# Fitting a nanobody to MJ0688

This site on MJ0688, a UPF0146 protein from Methanocaldococcus jannaschii, mixes hydrophobic side chains with lysines, arginine and exposed loop backbone. A binder must cover the greasy parts without stranding polar groups away from water.

Target sequence: MNVKIIVEFIKKFAEENNCKKIAEIGIGFKFDVARELSKYFDLIAIDINEKAIEKAKLLGLNAYKDDLFNPNISLYKNIDLIYSIRPPRDLQPYILDLSKKVNANLIIRPLLNEMPIKELKLKNYKGEVFYIKEKQI

Starting nanobody: QVQLVESGGGLVQAGGSLRLSCAASGFTFSSYHMGWYRQAPGKQRELVAAIHSGGETRYADFVEGRFTISRGNAKNTVYLQMNSLSVEDTAVYYCATKTKTEGYDDTLYWGQGTQVTVSS

Predicted complex (target, then binder):
């Protein structure tokens, strides 16, 4: 996983869309992207795995447990951008639904050998592929 | 071992069409997503189109409806029909697949590429 390019793309996208509060959904135990982005944005990290959340907090991240199949919408109030790195295909419609409910921009970098739901726009960046949805104007 | 062999490139006038083909071997073709990428001199490689093992397709914005990716699983071949070509489409076109690998590592297997040159 190319952390530098992922951070660059998300940061550039967030700046172009005037995002201040951002959320990483499905952070798991891979904190490098969130730790870099938290230097520039008000970031929250989300996962259903309590041990992942405990570890994220120890590393200084604002992290919360949430189940995206039945999300606590209040956690995402005023979030400008939701991003998810390698979410399972089955979770992606729920992430999209959440982004629509809170009117947030969305970035997905899918798992290897999977394609995201086709509602998202394909974007090339420095040899990497991201899938995006801009919030409604 | 994975082998991907592109063909069908060449010189074409702006507004013209080309059909690229990619013969694949060394893996269970029908189980893998396939893609066409391109790289122009001095530019980064970019995804042009992708096709799911089940036939769903995705296109980069710059395609603007001009290209069509397809696959013939019985022939282990992926195609790119390119219409309404412009000078900006000049590049080496590569057939590629991402394999199932451990965890979070992305591995792309590439063909040798086929040159597409669009003259104005």
């Amino acid at each position: 996983m190319n952390v530098k390019i992922i951070v660059e793309f998300i940061k550039k996208f967030a700046e172009e869309n005037n995002c201040k509060k951002i959320a990483e959904i499905g952070i798991g135990f891979k904190f490098d992207v969130a730790r870099e982005l938290s230097k520039y944005f008000d970031l929250i990290a989300i996962d259903i795995n309590e041990k992942a959340i405990e570890k994220a907090k120890l590393l200084g991240l604002n992290a919360y447990k949430d189940d995206l199949f039945n999300p606590n919408i209040s956690l995402y109030k005023n979030i400008d951008l939701i991003y998810s790195i390698r979410p399972p295909r089955d979770l992606q419609p729920y992430i999209l639904d959440l982004s629509k409910k809170v009117n947030a921009n969305l970035i997905i970098r899918p798992l290897l050998n999977e394609m995201p739901i086709k509602e998202l726009k394909l974007k090339n960046y420095k040899g990497e592929v991201f899938y995006i949805k801009e919030k409604q104007i | 071992q994975v082998q991907l062999v592109e063909s069908g490139g060449g010189l074409v006038q702006a507004g013209g069409s080309l059909r690229l083909s990619c013969a694949a071997s060394g893996f269970t073709f029908s189980s893998y997503h396939m893609g066409w990428y391109r790289q122009a001199p001095g530019k980064q490689r970019e995804l042009v189109a992708a096709i799911h093992s089940g036939g769903e397709t995705r296109y980069a914005d710059f395609v603007e409806g001009r290209f069509t990716i397809s696959r013939g699983n019985a022939k282990n071949t992926v195609y790119l029909q390119m219409n309404s070509l412009s000078v900006e489409d000049t590049a080496v076109y590569y057939c590629a697949t991402k394999t199932k690998t451990e965890g979070y590592d992305d591995t792309l297997y590439w063909g040798q590429g086929t040159q597409v040159t669009v003259s104005s």

All structures here are predictions, and every outcome is computed from them rather than measured. Numbering is sequential along each chain, without an antibody scheme. Substitutions are always in the binder, and each trial modifies the incumbent, the best design so far.

## Trial 1

Problem: In CDR1, H33 touches target N113 and E114. In CDR3, D106 forms a salt bridge with target R109. What do H33->Y and D106->W do?

Solution: The pair is expected to hurt badly. No reliable complex emerges, so blaming added bulk or lost charge would be conjecture.

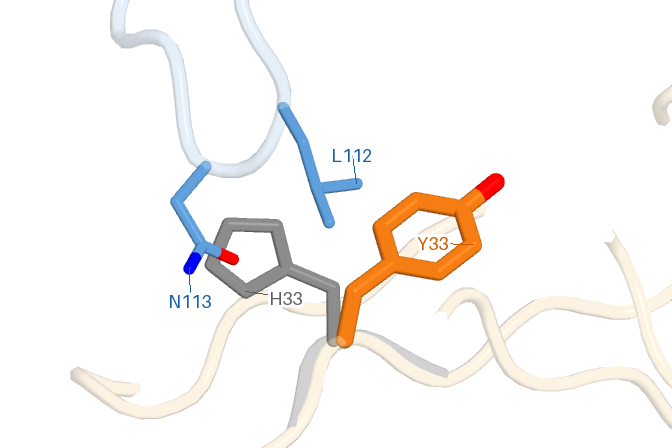
H33->Y near target L112 and N113, with the old binder overlaid on the new pose (old side chain gray, new orange, target blue). In every panel, a dashed line is a polar contact in that particular model; the discussion ignores those that don't recur across predictions.

## Trial 2

Problem: In CDR3, K98 rests against target L112, while L108 has no consistent partner. How do K98->E and L108->Y fare?

Solution: The variant is predicted to bind more tightly and becomes the incumbent. E98 forms a salt bridge with target R86, touches L111 and L112, and hydrogen-bonds to the L112 backbone. Y108 hydrogen-bonds to target R109 and the M1 backbone. An acid plausibly suits this basic neighborhood, but either substitution could be responsible.

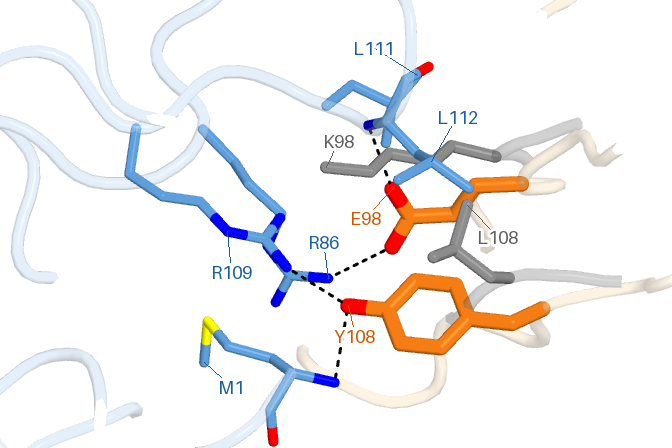
K98->E and L108->Y near target M1, R86, R109, L111 and L112, with the old binder overlaid on the new pose.

## Trial 3

Problem: H33 lies against target N113 and E114, and the backbone of Y104 in CDR3 hydrogen-bonds to target K30. What follows from H33->V and Y104->D?

Solution: Predicted binding hardly changes, so the incumbent stays. V33 still touches target N113, while D104 only grazes target K30 and R86. Neither original ring appears essential.

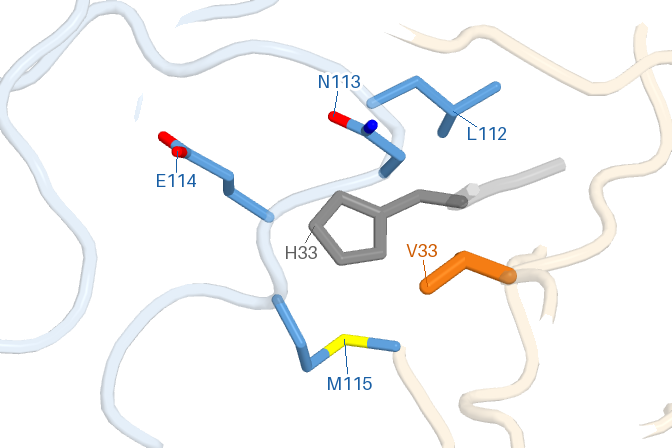
H33->V beside target L112 through M115.

## Trial 4

Problem: H33 contacts target N113 and E114, whereas I51 in CDR2 just brushes target M115. What about H33->S with I51->L?

Solution: The variant roughly matches the incumbent in silico and is set aside. S33 keeps a backbone hydrogen bond to target N113, which apparently needs no histidine, and L51 remains peripheral.

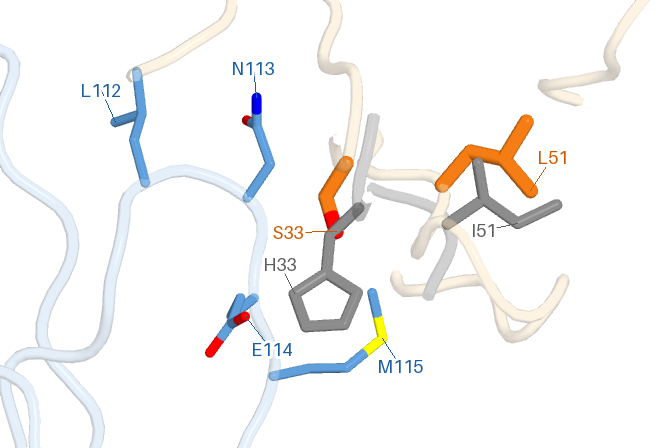
H33->S and I51->L beside target L112 through M115.

## Trial 5

Problem: R58 in CDR2 lies against target M115, K118 and Y131 and hydrogen-bonds to the L120 backbone. How does R58->Y compare?

Solution: It is expected to be a weaker binder. Y58 touches target M115, L122 and Y131 but loses the hydrogen bond. Arginine's long, flexible donor probably reaches the target backbone more easily.

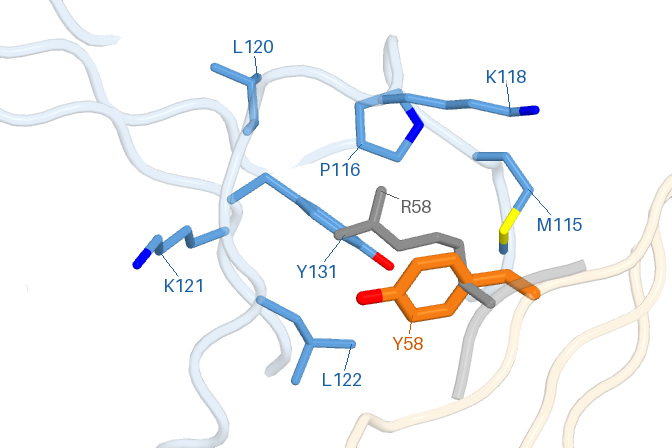
R58->Y among target M115, K118, L120, L122 and Y131.

## Trial 6

Problem: H33 meets target N113 and E114, while H52 in CDR2 hydrogen-bonds to target R89 and touches M115. What happens with H33->Y and H52->Y?

Solution: Expected binding is about level, and the incumbent remains. The binder shifts, with Y33 against target N113 and Y52 along target N113 through P116. Binder Y37 and A50 lose contacts, perhaps offsetting the new ones.

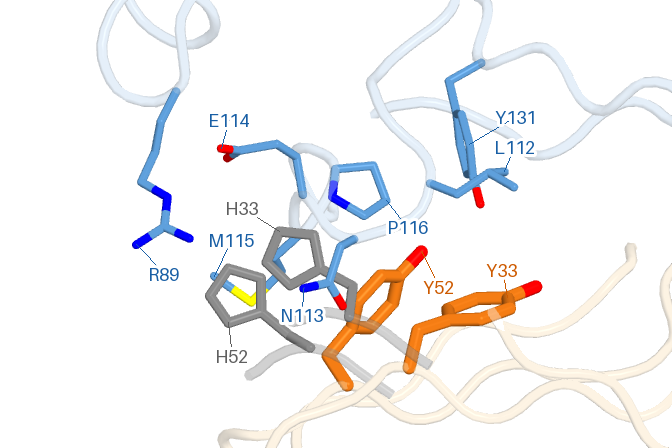
H33->Y and H52->Y near target R89 and L112 through P116.

## Trial 7

Problem: H33 still contacts target N113 and E114, and K100 in CDR3 hydrogen-bonds to the backbone of target R86. What do H33->A and K100->Y bring?

Solution: This design is predicted to bind far more tightly, and both substitutions carry forward. A33 nestles against target L112 and N113, Y100 meets target R86 and L111, and binder H52 and S53 gain hydrogen bonds to target N113. Alanine may let the loop approach, and removing lysine may ease repulsion, but their contributions are not separated.

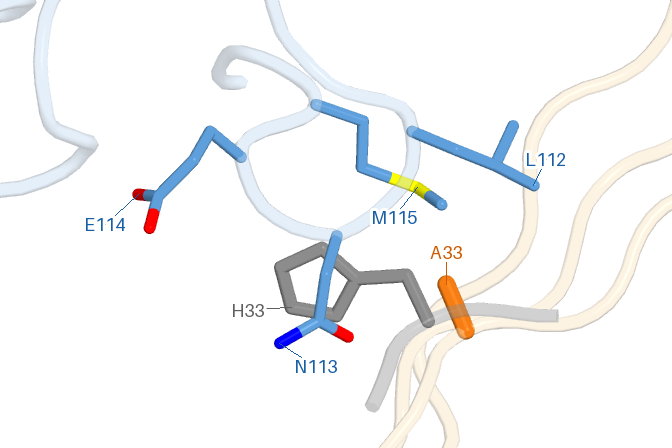
H33->A beside target L112 through M115.

## Trial 8

Problem: H52 now hydrogen-bonds to target R89 and the N113 backbone, and touches M115. What is the effect of H52->F?

Solution: The variant underperforms in silico. F52 spreads along target N113 through P116 without either hydrogen bond, and binder A33 loses target L112. A rigid, wholly nonpolar ring may suit this partly polar spot poorly.

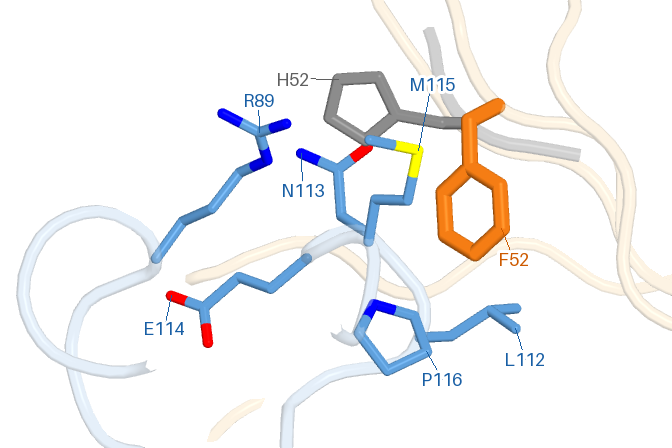
H52->F near target R89 and L112 through P116.

## Trial 9

Problem: With H52 again touching target R89, N113 and M115, how does H52->M fare?

Solution: Predicted affinity is essentially unchanged, so histidine stays. M52 touches the same residues, and its flexible fit may compensate for the missing hydrogen bonds.

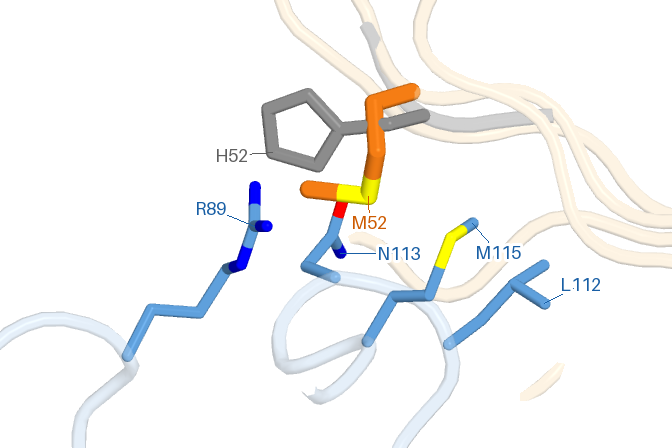
H52->M near target R89, L112, N113 and M115.

## Trial 10

Problem: Y100 leans on target R86 and L111. What does Y100->T do?

Solution: It is expected to make little difference, and the incumbent keeps tyrosine. T100 scarcely reaches either residue, suggesting that the gain in trial 7 owes more to A33 or to removing lysine than to the aromatic ring.

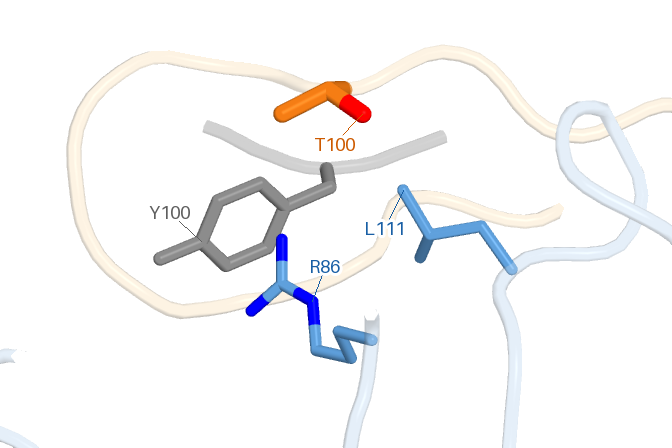
Y100->T near target R86 and L111.

## Trial 11

Problem: H52 sits among target R89, N113 and M115. What does H52->Y do alone, with alanine now at binder position 33?

Solution: It outperforms the incumbent in silico and takes its place. Y52 lies against target M115 and P116, while binder E56 gains target M115 and binder D61 forms a salt bridge with target K123. The hydroxyl may suit the polar surroundings, though the contacts do not clearly explain tyrosine's advantage over phenylalanine.

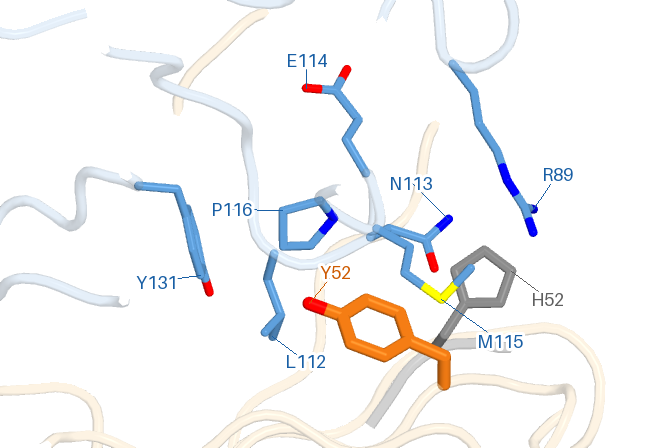
H52->Y near target R89, N113, M115, P116 and Y131.

## Trial 12

Problem: R58 hydrogen-bonds to the backbone of target P116 and touches K118. D105 in CDR3 forms salt bridges with target K30 and R86. How do R58->V and D105->Y compare?

Solution: The variant is predicted to bind much more weakly. V58 touches target P116 and L122 without the hydrogen bond, and Y105 hardly reaches target K30 or R86. Either polar loss could explain the drop.

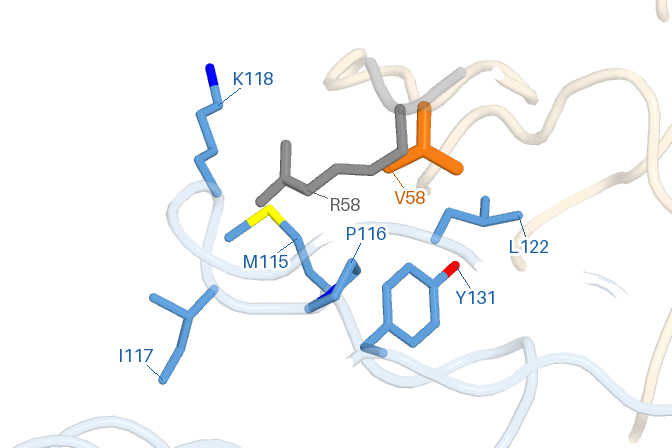
R58->V near target P116, K118 and L122.

## Trial 13

Problem: A50 in CDR2 and A96 in CDR3 each lightly touch target L112. What follows from A50->Y and A96->M?

Solution: Together they are expected to hurt severely. The complex cannot be modelled with confidence, so crowding by one or both larger side chains is only a guess.

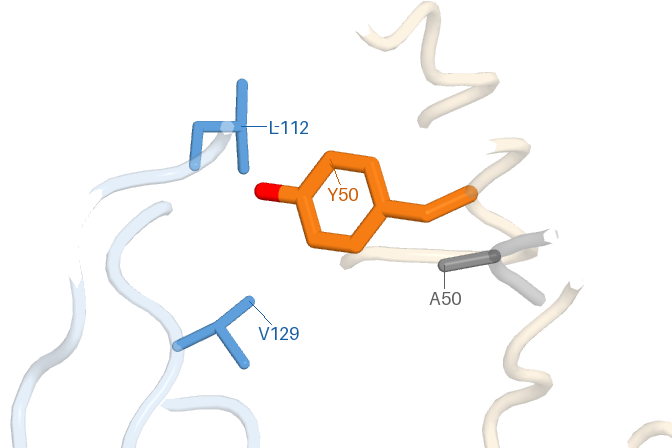
A50->Y near target L112 and V129.

## Trial 14

Problem: Y32 in CDR1 skims target N113, while R58 engages target P116 and K118. What happens with Y32->N and R58->D?

Solution: A much weaker binder is expected. N32 hydrogen-bonds to target N113 and D58 to target Y131, but binder positions 58, 98 and 108 lose their bonds to the target backbone. An acid near target K118 apparently cannot replace arginine's reach, although Y32->N may share the blame.

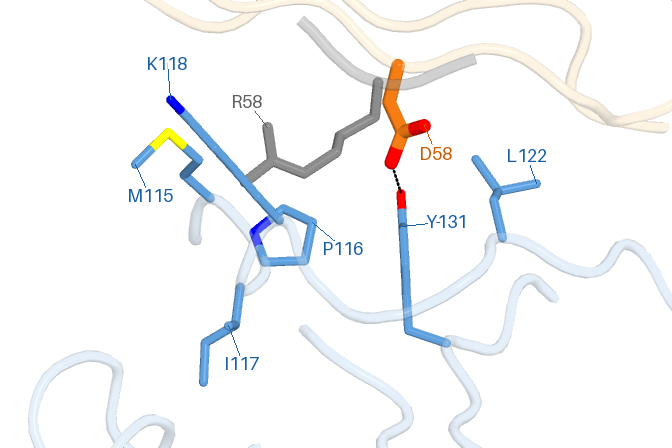
R58->D near target P116, K118, L122 and Y131.

## What the target wants

The best design is that of trial 11, carrying H33->A, H52->Y, K98->E, K100->Y and L108->Y. It is predicted to bind far more tightly than the start.

Final sequence: QVQLVESGGGLVQAGGSLRLSCAASGFTFSSYAMGWYRQAPGKQRELVAAIYSGGETRYADFVEGRFTISRGNAKNTVYLQMNSLSVEDTAVYYCATETYTEGYDDTYYWGQGTQVTVSS

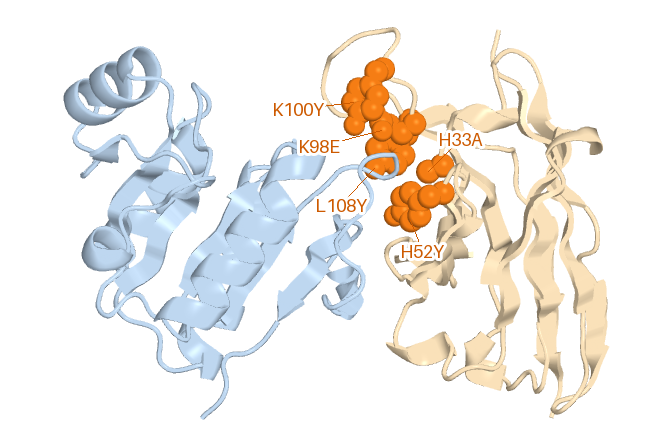
The final complex, with the target pale blue, the binder pale orange and substituted side chains as orange spheres.

The predictions favor a binder that follows the target loop from L111 to P116, with a small alanine at position 33, tyrosine at 52, and hydrogen bonds to the loop backbone from R58, E98 and Y108. Acidic D105 pairs with target K30 and R86. In the framework, D61 pairs with target K123, and hydrophobic L47 covers target L122 and V129. Binder position 100 accepts either tyrosine or threonine.

They disfavor phenylalanine at 52 and every tested replacement of R58. On the less certain evidence of paired substitutions, they also argue against lysines at 98 and 100, bulk at 50 and 96, and aromatic rings in place of D105 or D106.